The target is a DUF4440 domain-containing protein from Candidatus Pelagibacterales. The site considered here spans several strands, the adjoining loops and a stretch of helix, and it mixes charged side chains with aromatic and aliphatic ones. The binder is an antibody Fv.

Target sequence: MSILEKLNKAIMEKDGAAAGELVHDDYKMFSHLKGEYVHMGKAGMVEAVSKGMMSPAKYRILFENDEIGFDHAYVTYQDGNTEALMCCWKFKDGKIIEVETGATKIPK

Starting design: VH: EVQLQQSGAELVKPGASVKLSCTSSGFTSTSLGMQWVKQRPEEGLEWIGRINLKREIIKYDPKFQGKATITVDTSSNTAYLQLNSLTSEDTALYYCTRWHQNKDTDGLYWGQGTLVTVSA VL: DIQMTQSPASLSASVGETVTITCRASGNDDDDASWFQQKQGKSPQLLVYSTSFLADGVPSRFSGSGSGTQYSLKINSLQPEDFGTYYCQHNEYGIRTFGGGTKLEIK

Structure prediction before any mutation:
């Protein structure tokens, strides 16, 4: 399984520890919506996965190699809102070190 | 080990400008931005704006557009807040903040604050 | 103008009580609220970020939650060190707005 396949599996299973093993200690997320790196680092990501804060559906990897990956999912959050989420992932030392996200809000 | 050191107190006249500084040390990444916060005496907190050090993206609260200018010198790890056309409403304590994260730490750090007093 | 309406403005409580402070944001597209504690003469300190995540070193008796445009900070079993002023902060499209504050005093 690729690193992105392993990550999606960990998210689906709410396995924050498994997600944490895939993530670099210097992990950062850049939000296109906010125009900023959000304050949630590796520890925050692990907690978000463990709490089941994201429910991906129709997951697809568009491209992936050892340096960069692109994927897409329809992600439903705990408030019931759904986004068509496209992510660009960057890898360092076999771990996820950065993601930047673009989302399209899906009407209910 | 992580530290934000702000410049000293300022006593300035109405209509003048002032430039405050905030120097960071011990931070492991420049990806996370620096922010400025205002607190007038005996009053609440007001967010002024932030600058993203890596992407050089700046955002301001609309009410500080034209009043405040945030800049950064990445070679010295120093952010600046310039306040223009000072009035008595600008008399306040000004904080800088910066997020710090590594595998063990994930939190927001504050400078000690810089008091600006605008007096005729 | 984005507003973050915080209530109550002041609150008296005894050690051991549970209190809840609320904020309502004027926007409705962002789940990113933070909570800060400020003791007299000190810099503010982050308690909760991203609505429900505790900052490092914050006791588990603090919890944050949110639904729609309303956010809450709950403090279970108040301790003497919990008295001070609390601020919520909303983040909408990268623009942050503080609430007016809640002064929590010992009864």
């Amino acid at each position: 399984m690729s690193i992105l396949e392993k990550l999606n599996k960990a998210i689906m299973e709410k396995d924050g520890a498994a997600a944490g093993e895939l993530v670099h200690d210097d992990y950062k997320m850049f939000s296109h919506l906010k125009g900023e790196y959000v304050h949630m680092g590796k520890a925050g990501m692990v907690e978000a996965v463990s709490k089941g804060m994201m429910s991906p559906a129709k997951y697809r990897i568009l491209f992936e190699n050892d340096e960069i990956g692109f994927d897409h999912a329809y992600v439903t959050y705990q408030d019931g809102n759904t986004e068509a989420l496209m992510c660009c992932w960057k890898f360092k030392d076999g771990k996820i070190i950065e993601v930047e996200t673009g989302a399209t809000k899906i009407p209910k | 080990e992580v530290q934000l050191q702000q410049s000293g107190a300022e006593l300035v006249k109405p209509g003048a400008s002032v430039k405050l500084s905030c120097t960071s040390s011990g931070f492991t990444s420049t990806s996370l931005g620096m922010q400025w916060v205002k607190q007038r005496p005996e009053e609440g907190l007001e967010w002024i704006g932030r600058i993203n050090l890596k992407r050089e993206i700046i955002k301001y609260d609309p009410k500080f557009q034209g009043k405040a200018t945030i800049t950064v010198d990445t070679s010295s790890n120093t952010a600046y807040l310039q306040l223009n056309s000072l009035t008595s409403e600008d008399t306040a304590l000004y904080y800088c903040t910066r997020w710090h994260q590594n595998k063990d730490t994930d939190g927001l750090y504050w400078g000690q604050g810089t008091l600006v007093t605008v007096s005729a | 103008d984005i507003q973050m309406t915080q209530s109550p403005a002041s609150l008296s409580a005894s050690v051991g009580e549970t209190v809840t402070i609320t904020c309502r944001a004027s926007g409705n597209d962002d789940d990113d609220a933070s909570w800060f504690q400020q003791k007299q003469g000190k810099s503010p300190q982050l308690l909760v970020y991203s609505t429900s995540f505790l900052a490092d070193g914050v006791p588990s008796r603090f919890s944050g939650s949110g639904s729609g445009t309303q956010y809450s900070l709950k403090i279970n079993s108040l301790q003497p060190e919990d008295f001070g002023t609390y601020y919520c902060q909303h983040n909408e499209y990268g623009i942050r707005t503080f609430g007016g504050g809640t002064k929590l005093e010992i009864k």

All structures are predicted, and every effect described rests on a model's assessment of the interface, not on measurement. Numbering is sequential along each chain and follows no antibody scheme. Binder residues are marked HC (heavy chain) or LC (light chain), and unmarked residues belong to the target. Each mutant is made from and compared with the template, the best design so far.

The first mutant combines HC R50Y in CDR-H2 with LC Y93D in CDR-L3. The arginine forms a salt bridge with E36 and hydrogen bonds to the backbone of K34 and G35, while the tyrosine lies against L33. Computed binding goes down sharply, and no reliable pose emerges. Losing either the charge pair or the nonpolar contact could be responsible.

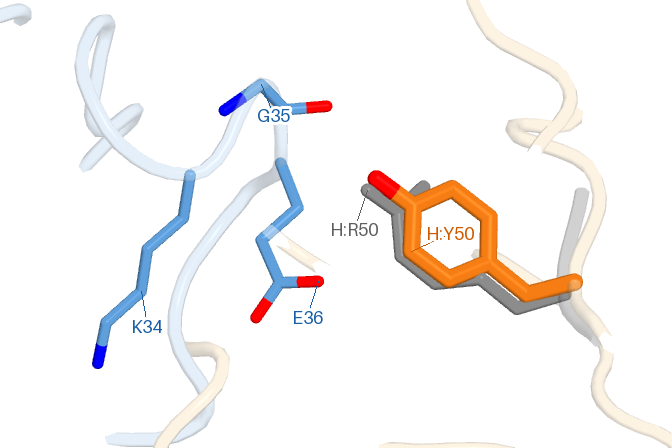
HC R50Y is overlaid on the template pose near K34, G35 and E36, with the old side chain gray, the new one orange and target residues blue. Throughout, dashed lines are the polar contacts of just the one model drawn; the text counts only contacts that most of the models share.

LC N91T replaces a CDR-L3 asparagine that hydrogen bonds to E36. The mutation is predicted to weaken binding, and the placement of the Fv becomes uncertain. The shorter, branched threonine probably cannot reach the carboxylate as the amide does.

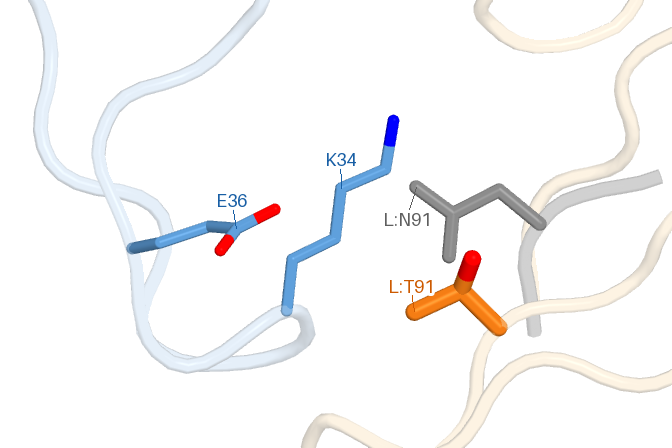
LC N91T is shown with K34 and E36.

In CDR-H3, HC N102Q and HC K103N alter neighbours that respectively graze and rest against D25. This mutant is predicted to bind far worse. Its contacts cannot be assigned with confidence, but removing a positive charge beside an aspartate is a plausible cost.

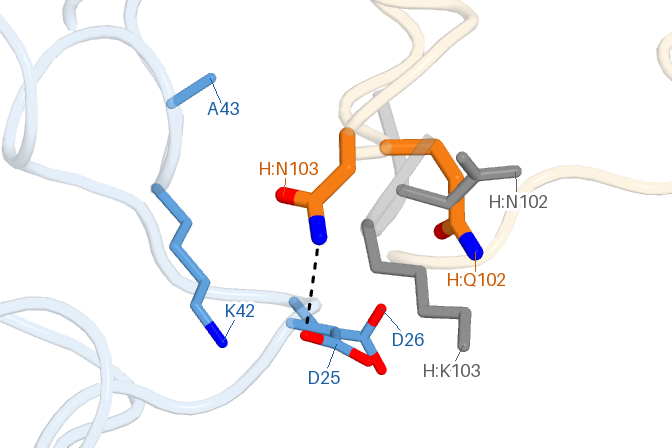
HC N102Q and HC K103N are shown with D25, D26, K42 and A43.

LC D32N neutralizes the CDR-L1 salt-bridge partner of K34, and LC Y93R replaces the ring on L33. Together they are predicted to weaken binding greatly, leaving no dependable pose. Both make the light chain more positive near a target lysine, which may be unfavorable.

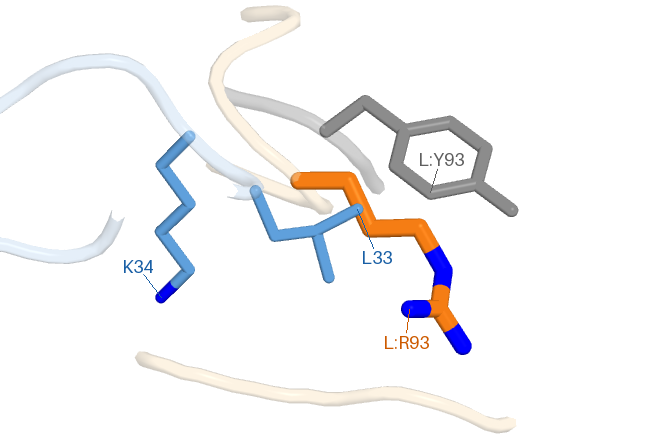
LC Y93R is shown with L33 and K34.

HC I57E in CDR-H2 and LC Y93P change the residues that cover F30 and L33, respectively. Computed binding falls steeply, and the complex is no longer well defined. A carboxylate is probably a poor neighbour for phenylalanine, and proline may distort CDR-L3 as well as removing its ring.

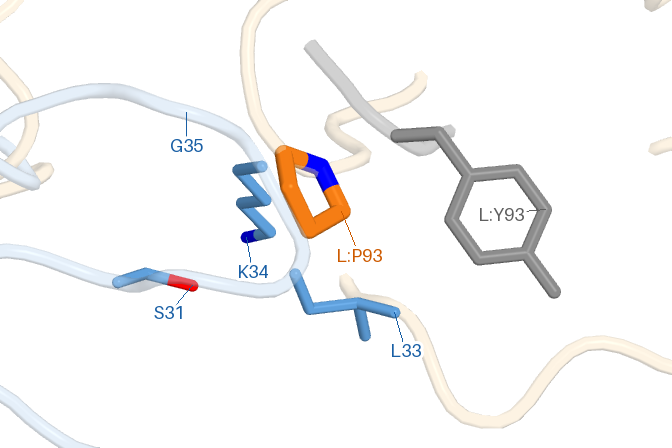
LC Y93P is overlaid on the template pose beside target S31, L33, K34 and G35.

HC N52D changes a CDR-H2 residue lying against Y37, and HC D106N a CDR-H3 residue at the fringe of H39, G41 and G44. The pair is predicted to strengthen binding and enters the template. HC D52 stays against Y37, and HC N106 gains a hydrogen bond to the backbone of H39. Elsewhere, HC S31 loses its packing against K28 and Y37, and HC K54 comes close to the like-charged K28. Unlike aspartate, asparagine can donate a side-chain hydrogen bond to a carbonyl, which may explain the gain, although neither mutation is tested alone.

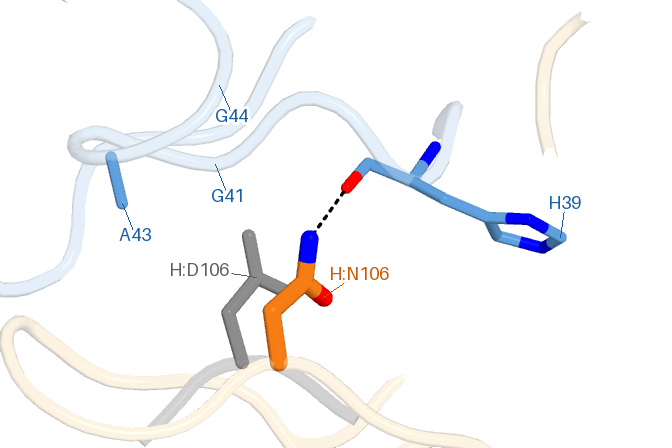
HC D106N is shown with H39, G41, A43 and G44.

HC W99S removes the CDR-H3 indole that sits against H39, while LC S50A trims a CDR-L2 residue in marginal contact with M40. Predicted binding is much worse, with no trustworthy pose. Loss of the large ring seems the likelier cause, though the two effects cannot be separated.

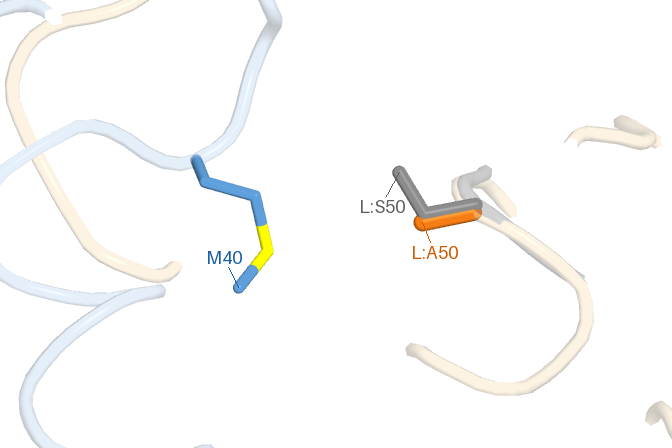
LC S50A is overlaid on the template pose beside M40.

HC T105I alters a CDR-H3 position with no consistent target contact, and LC D31S removes a CDR-L1 carboxylate close to D79. Computed binding goes up, and both mutations are carried forward. HC I105 still has no steady partner, and LC S31 only brushes K34. HC R50 gains a hydrogen bond to the backbone of Y37, HC Q101 settles against G41, and HC N106 moves its backbone bond from H39 to G41. Relief of repulsion from D79 may contribute, as may these small rearrangements.

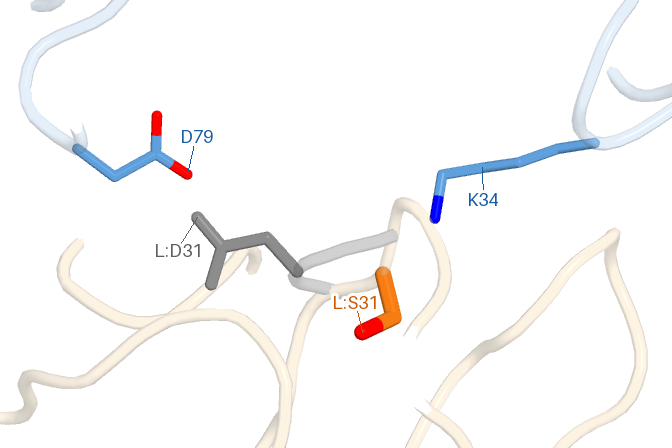
LC D31S is shown with K34 and D79.

HC Q101S shortens a CDR-H3 glutamine that hydrogen bonds to the backbone of Y27 and G41. The mutant is predicted to bind worse. Serine keeps only a faint contact with G41, and contacts regained by HC D52 with Y37 and HC N106 with H39 do not compensate. The reach of glutamine appears necessary to bridge the two backbone segments.

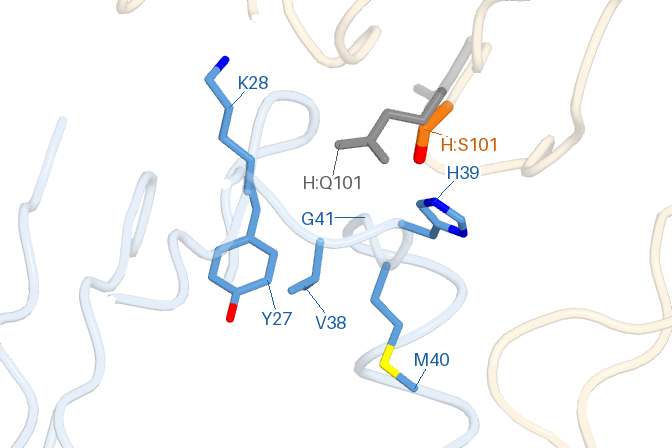
HC Q101S is shown with Y27, K28 and V38 to G41.

HC K103L replaces the lysine now resting on D25 and K42, and LC S52R a CDR-L2 serine that skims K51. A large drop in computed binding follows. The Fv adopts a different pose, with the leucine against G44, E47, A48 and M53, and the arginine paired with D79 and touching N81. These contacts look chemically reasonable, but apparently do not make up for the arrangement they replace.

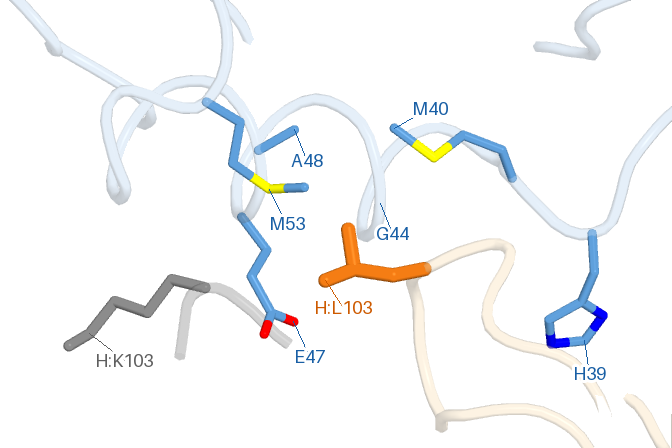
HC K103L is shown with H39, M40, G44, E47, A48 and M53, with the template laid onto the mutant's pose.

HC K54E reverses a CDR-H2 charge lying against K28 and Y37, while LC Y49W enlarges a framework residue that lightly contacts H39 and G44. Predicted binding is essentially unchanged, so the template stays. The glutamate forms a salt bridge with K28 but lies near E98, the tryptophan covers H39, M40 and G44, and HC N106 loses its bond to G41. Gains and losses may cancel.

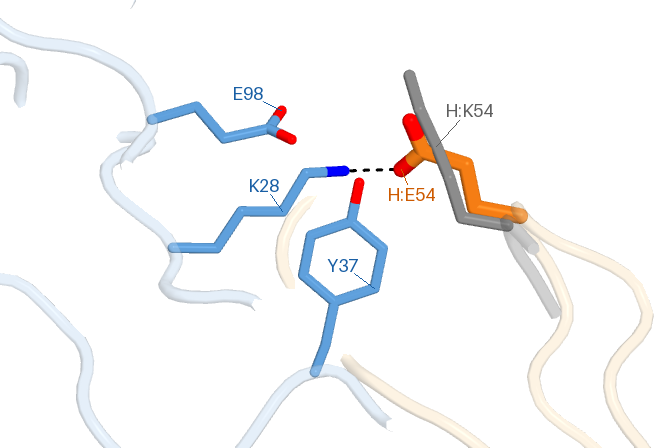
HC K54E is shown with K28, Y37 and E98.

LC D30Y replaces a CDR-L1 aspartate that pairs with K105, touches L33 and lies near E83, and LC Y49K replaces the ring beside H39 and G44. The combination is predicted to weaken binding severely, and no pose is credible. Loss of the salt bridge and a new charge at the framework contact are both possible causes.

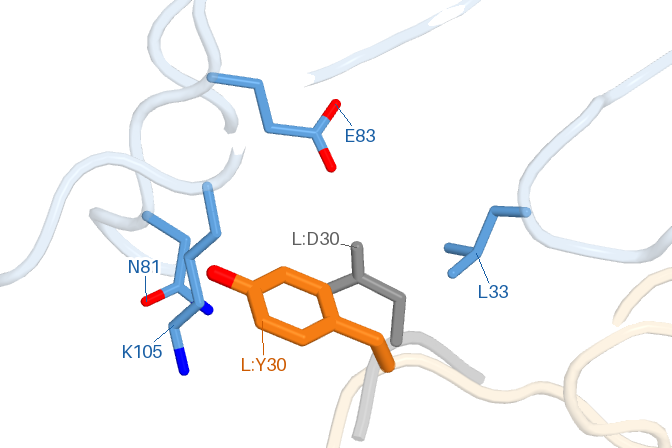
LC D30Y is shown with L33, N81, E83 and K105.

HC T30H changes a CDR-H1 contact with D26, and HC K103Y changes the lysine on D25 and K42. Computed binding goes down markedly, without a settled pose. All three replacements of HC K103 thus accompany large losses, suggesting that lysine suits this position, although each comes with a second mutation.

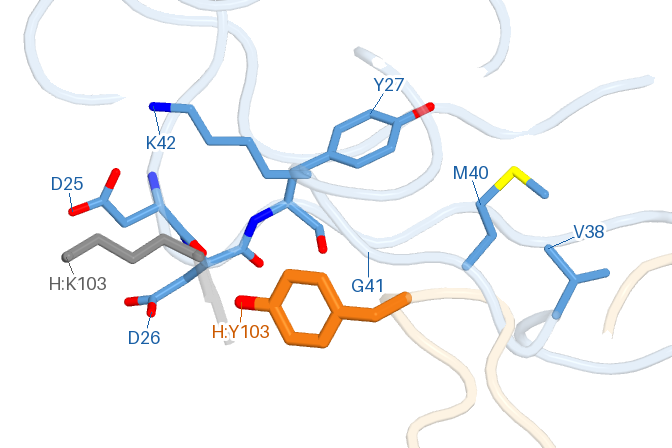
HC K103Y is overlaid on the template pose near D25, D26, Y27 and K42.

HC K59Q replaces a CDR-H2 lysine bonded to the backbone of K34, and LC S31Y enlarges the serine that brushes the same residue. This mutant is predicted to bind much worse. The tyrosine reaches L33, but the glutamine finds no steady partner. Despite some new contacts elsewhere, HC R50 loses its packing on E36 and its bond to Y37, and HC Q101 its bond to G41. Added packing apparently cannot offset the disturbed polar network.

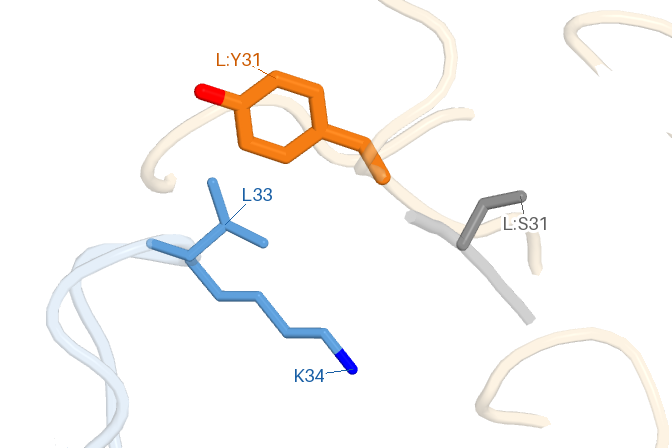
LC S31Y is shown with L33 and K34.

HC K54E is next made alone, again replacing the lysine against K28 and Y37. It is predicted to strengthen binding and joins the template. The glutamate forms a salt bridge with K28 and a hydrogen bond to Y37, and turning repulsion into attraction probably outweighs its proximity to E98. Since the earlier double mutant shares the same template, LC Y49W appears to cancel this benefit despite its extra packing.

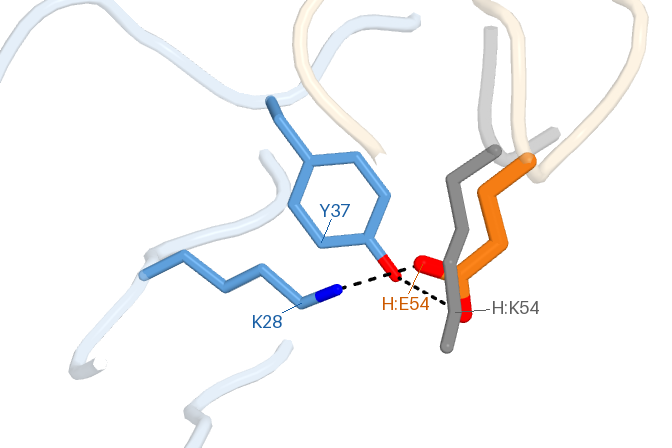
HC K54E is shown with K28 and Y37.

HC L32Y enlarges a CDR-H1 leucine on Y37, and HC D52Q lengthens an aspartate now in slight contact with F30, E36 and Y37. Computed binding falls a long way. The tyrosine extends to H39 and the glutamine lies against F30, but HC E54 loses its K28 salt bridge and Y37 packing, and HC R50 its packing on E36. The larger residues may push their neighbours out of position.

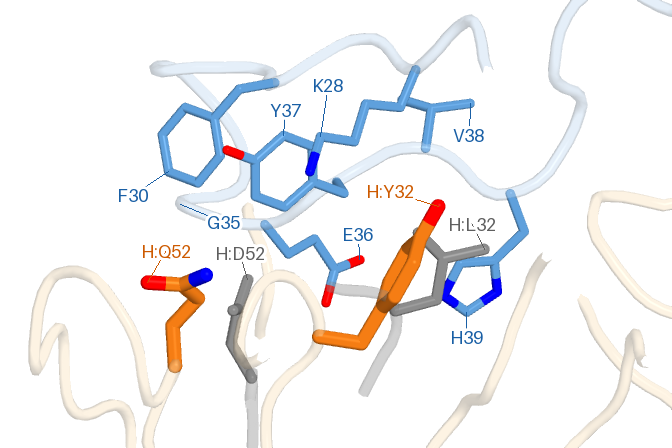
HC L32Y and HC D52Q are shown with K28, F30 and G35 to H39.

HC K59L removes the amine bonded to the backbone of K34, and LC F53Q replaces a CDR-L2 ring nestled among M40, G44, E47, A48 and M53. The pair is predicted to weaken binding greatly, and the Fv cannot be placed reliably. Leucine cannot supply that hydrogen bond, and glutamine is probably a poor match for the largely nonpolar patch.

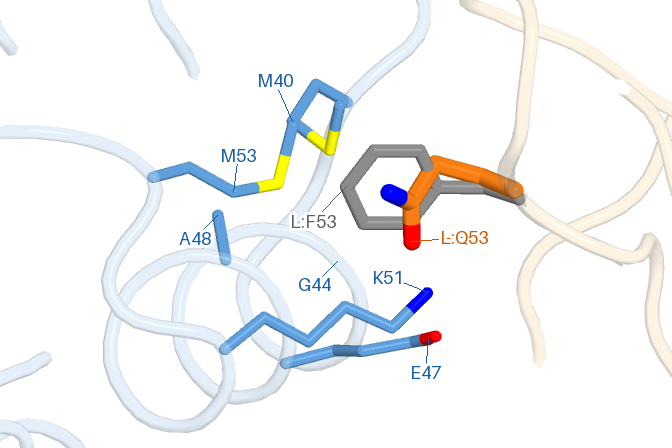
LC F53Q is overlaid on the template pose among M40, G44, E47, A48, K51 and M53.

The best design overall carries HC N52D, HC K54E, HC T105I, HC D106N and LC D31S. It is predicted to bind far better than the starting design, with a confidently modelled interface.

Final design: VH: EVQLQQSGAELVKPGASVKLSCTSSGFTSTSLGMQWVKQRPEEGLEWIGRIDLEREIIKYDPKFQGKATITVDTSSNTAYLQLNSLTSEDTALYYCTRWHQNKDINGLYWGQGTLVTVSA VL: DIQMTQSPASLSASVGETVTITCRASGNDDSDASWFQQKQGKSPQLLVYSTSFLADGVPSRFSGSGSGTQYSLKINSLQPEDFGTYYCQHNEYGIRTFGGGTKLEIK

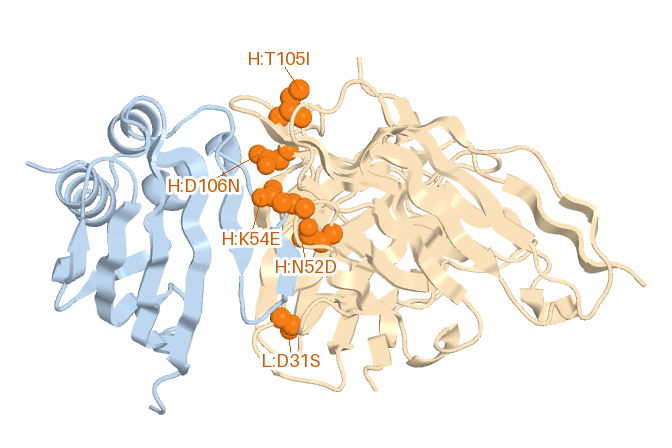
The final complex is shown with the target pale blue, the binder pale orange and the side chains that differ from the start as orange spheres.

The predictions favor a binder that matches this site's charges locally. Arginines at HC 50 and LC 96 meet E36, and HC R55 meets E98 and E100, while acidic residues at HC 54, LC 32 and LC 30 meet K28, K34 and K105. A small neutral residue appears to suit LC 31, near D79. Hydrogen-bond donors of sufficient reach are also favored: LC N91 for E36, and HC Q101, HC N106 and HC K59 for the target backbone. Nonpolar contact comes from HC L32 on Y37, HC I57 on F30, HC W99 and LC Y49 on H39, LC Y93 on L33, and LC F53 on the patch between M40 and M53. Single mutations support the choices at HC 54, HC 101 and LC 91, whereas the others rest on paired mutations or modelled contacts alone.

The predictions argue against shortening the amides at HC 101 and LC 91, breaking established charge pairs, replacing HC K103, or making the nonpolar contacts polar. They also discourage added bulk at HC 32, HC 52, LC 31 and LC 49, where new packing comes with the loss of existing hydrogen bonds or salt bridges.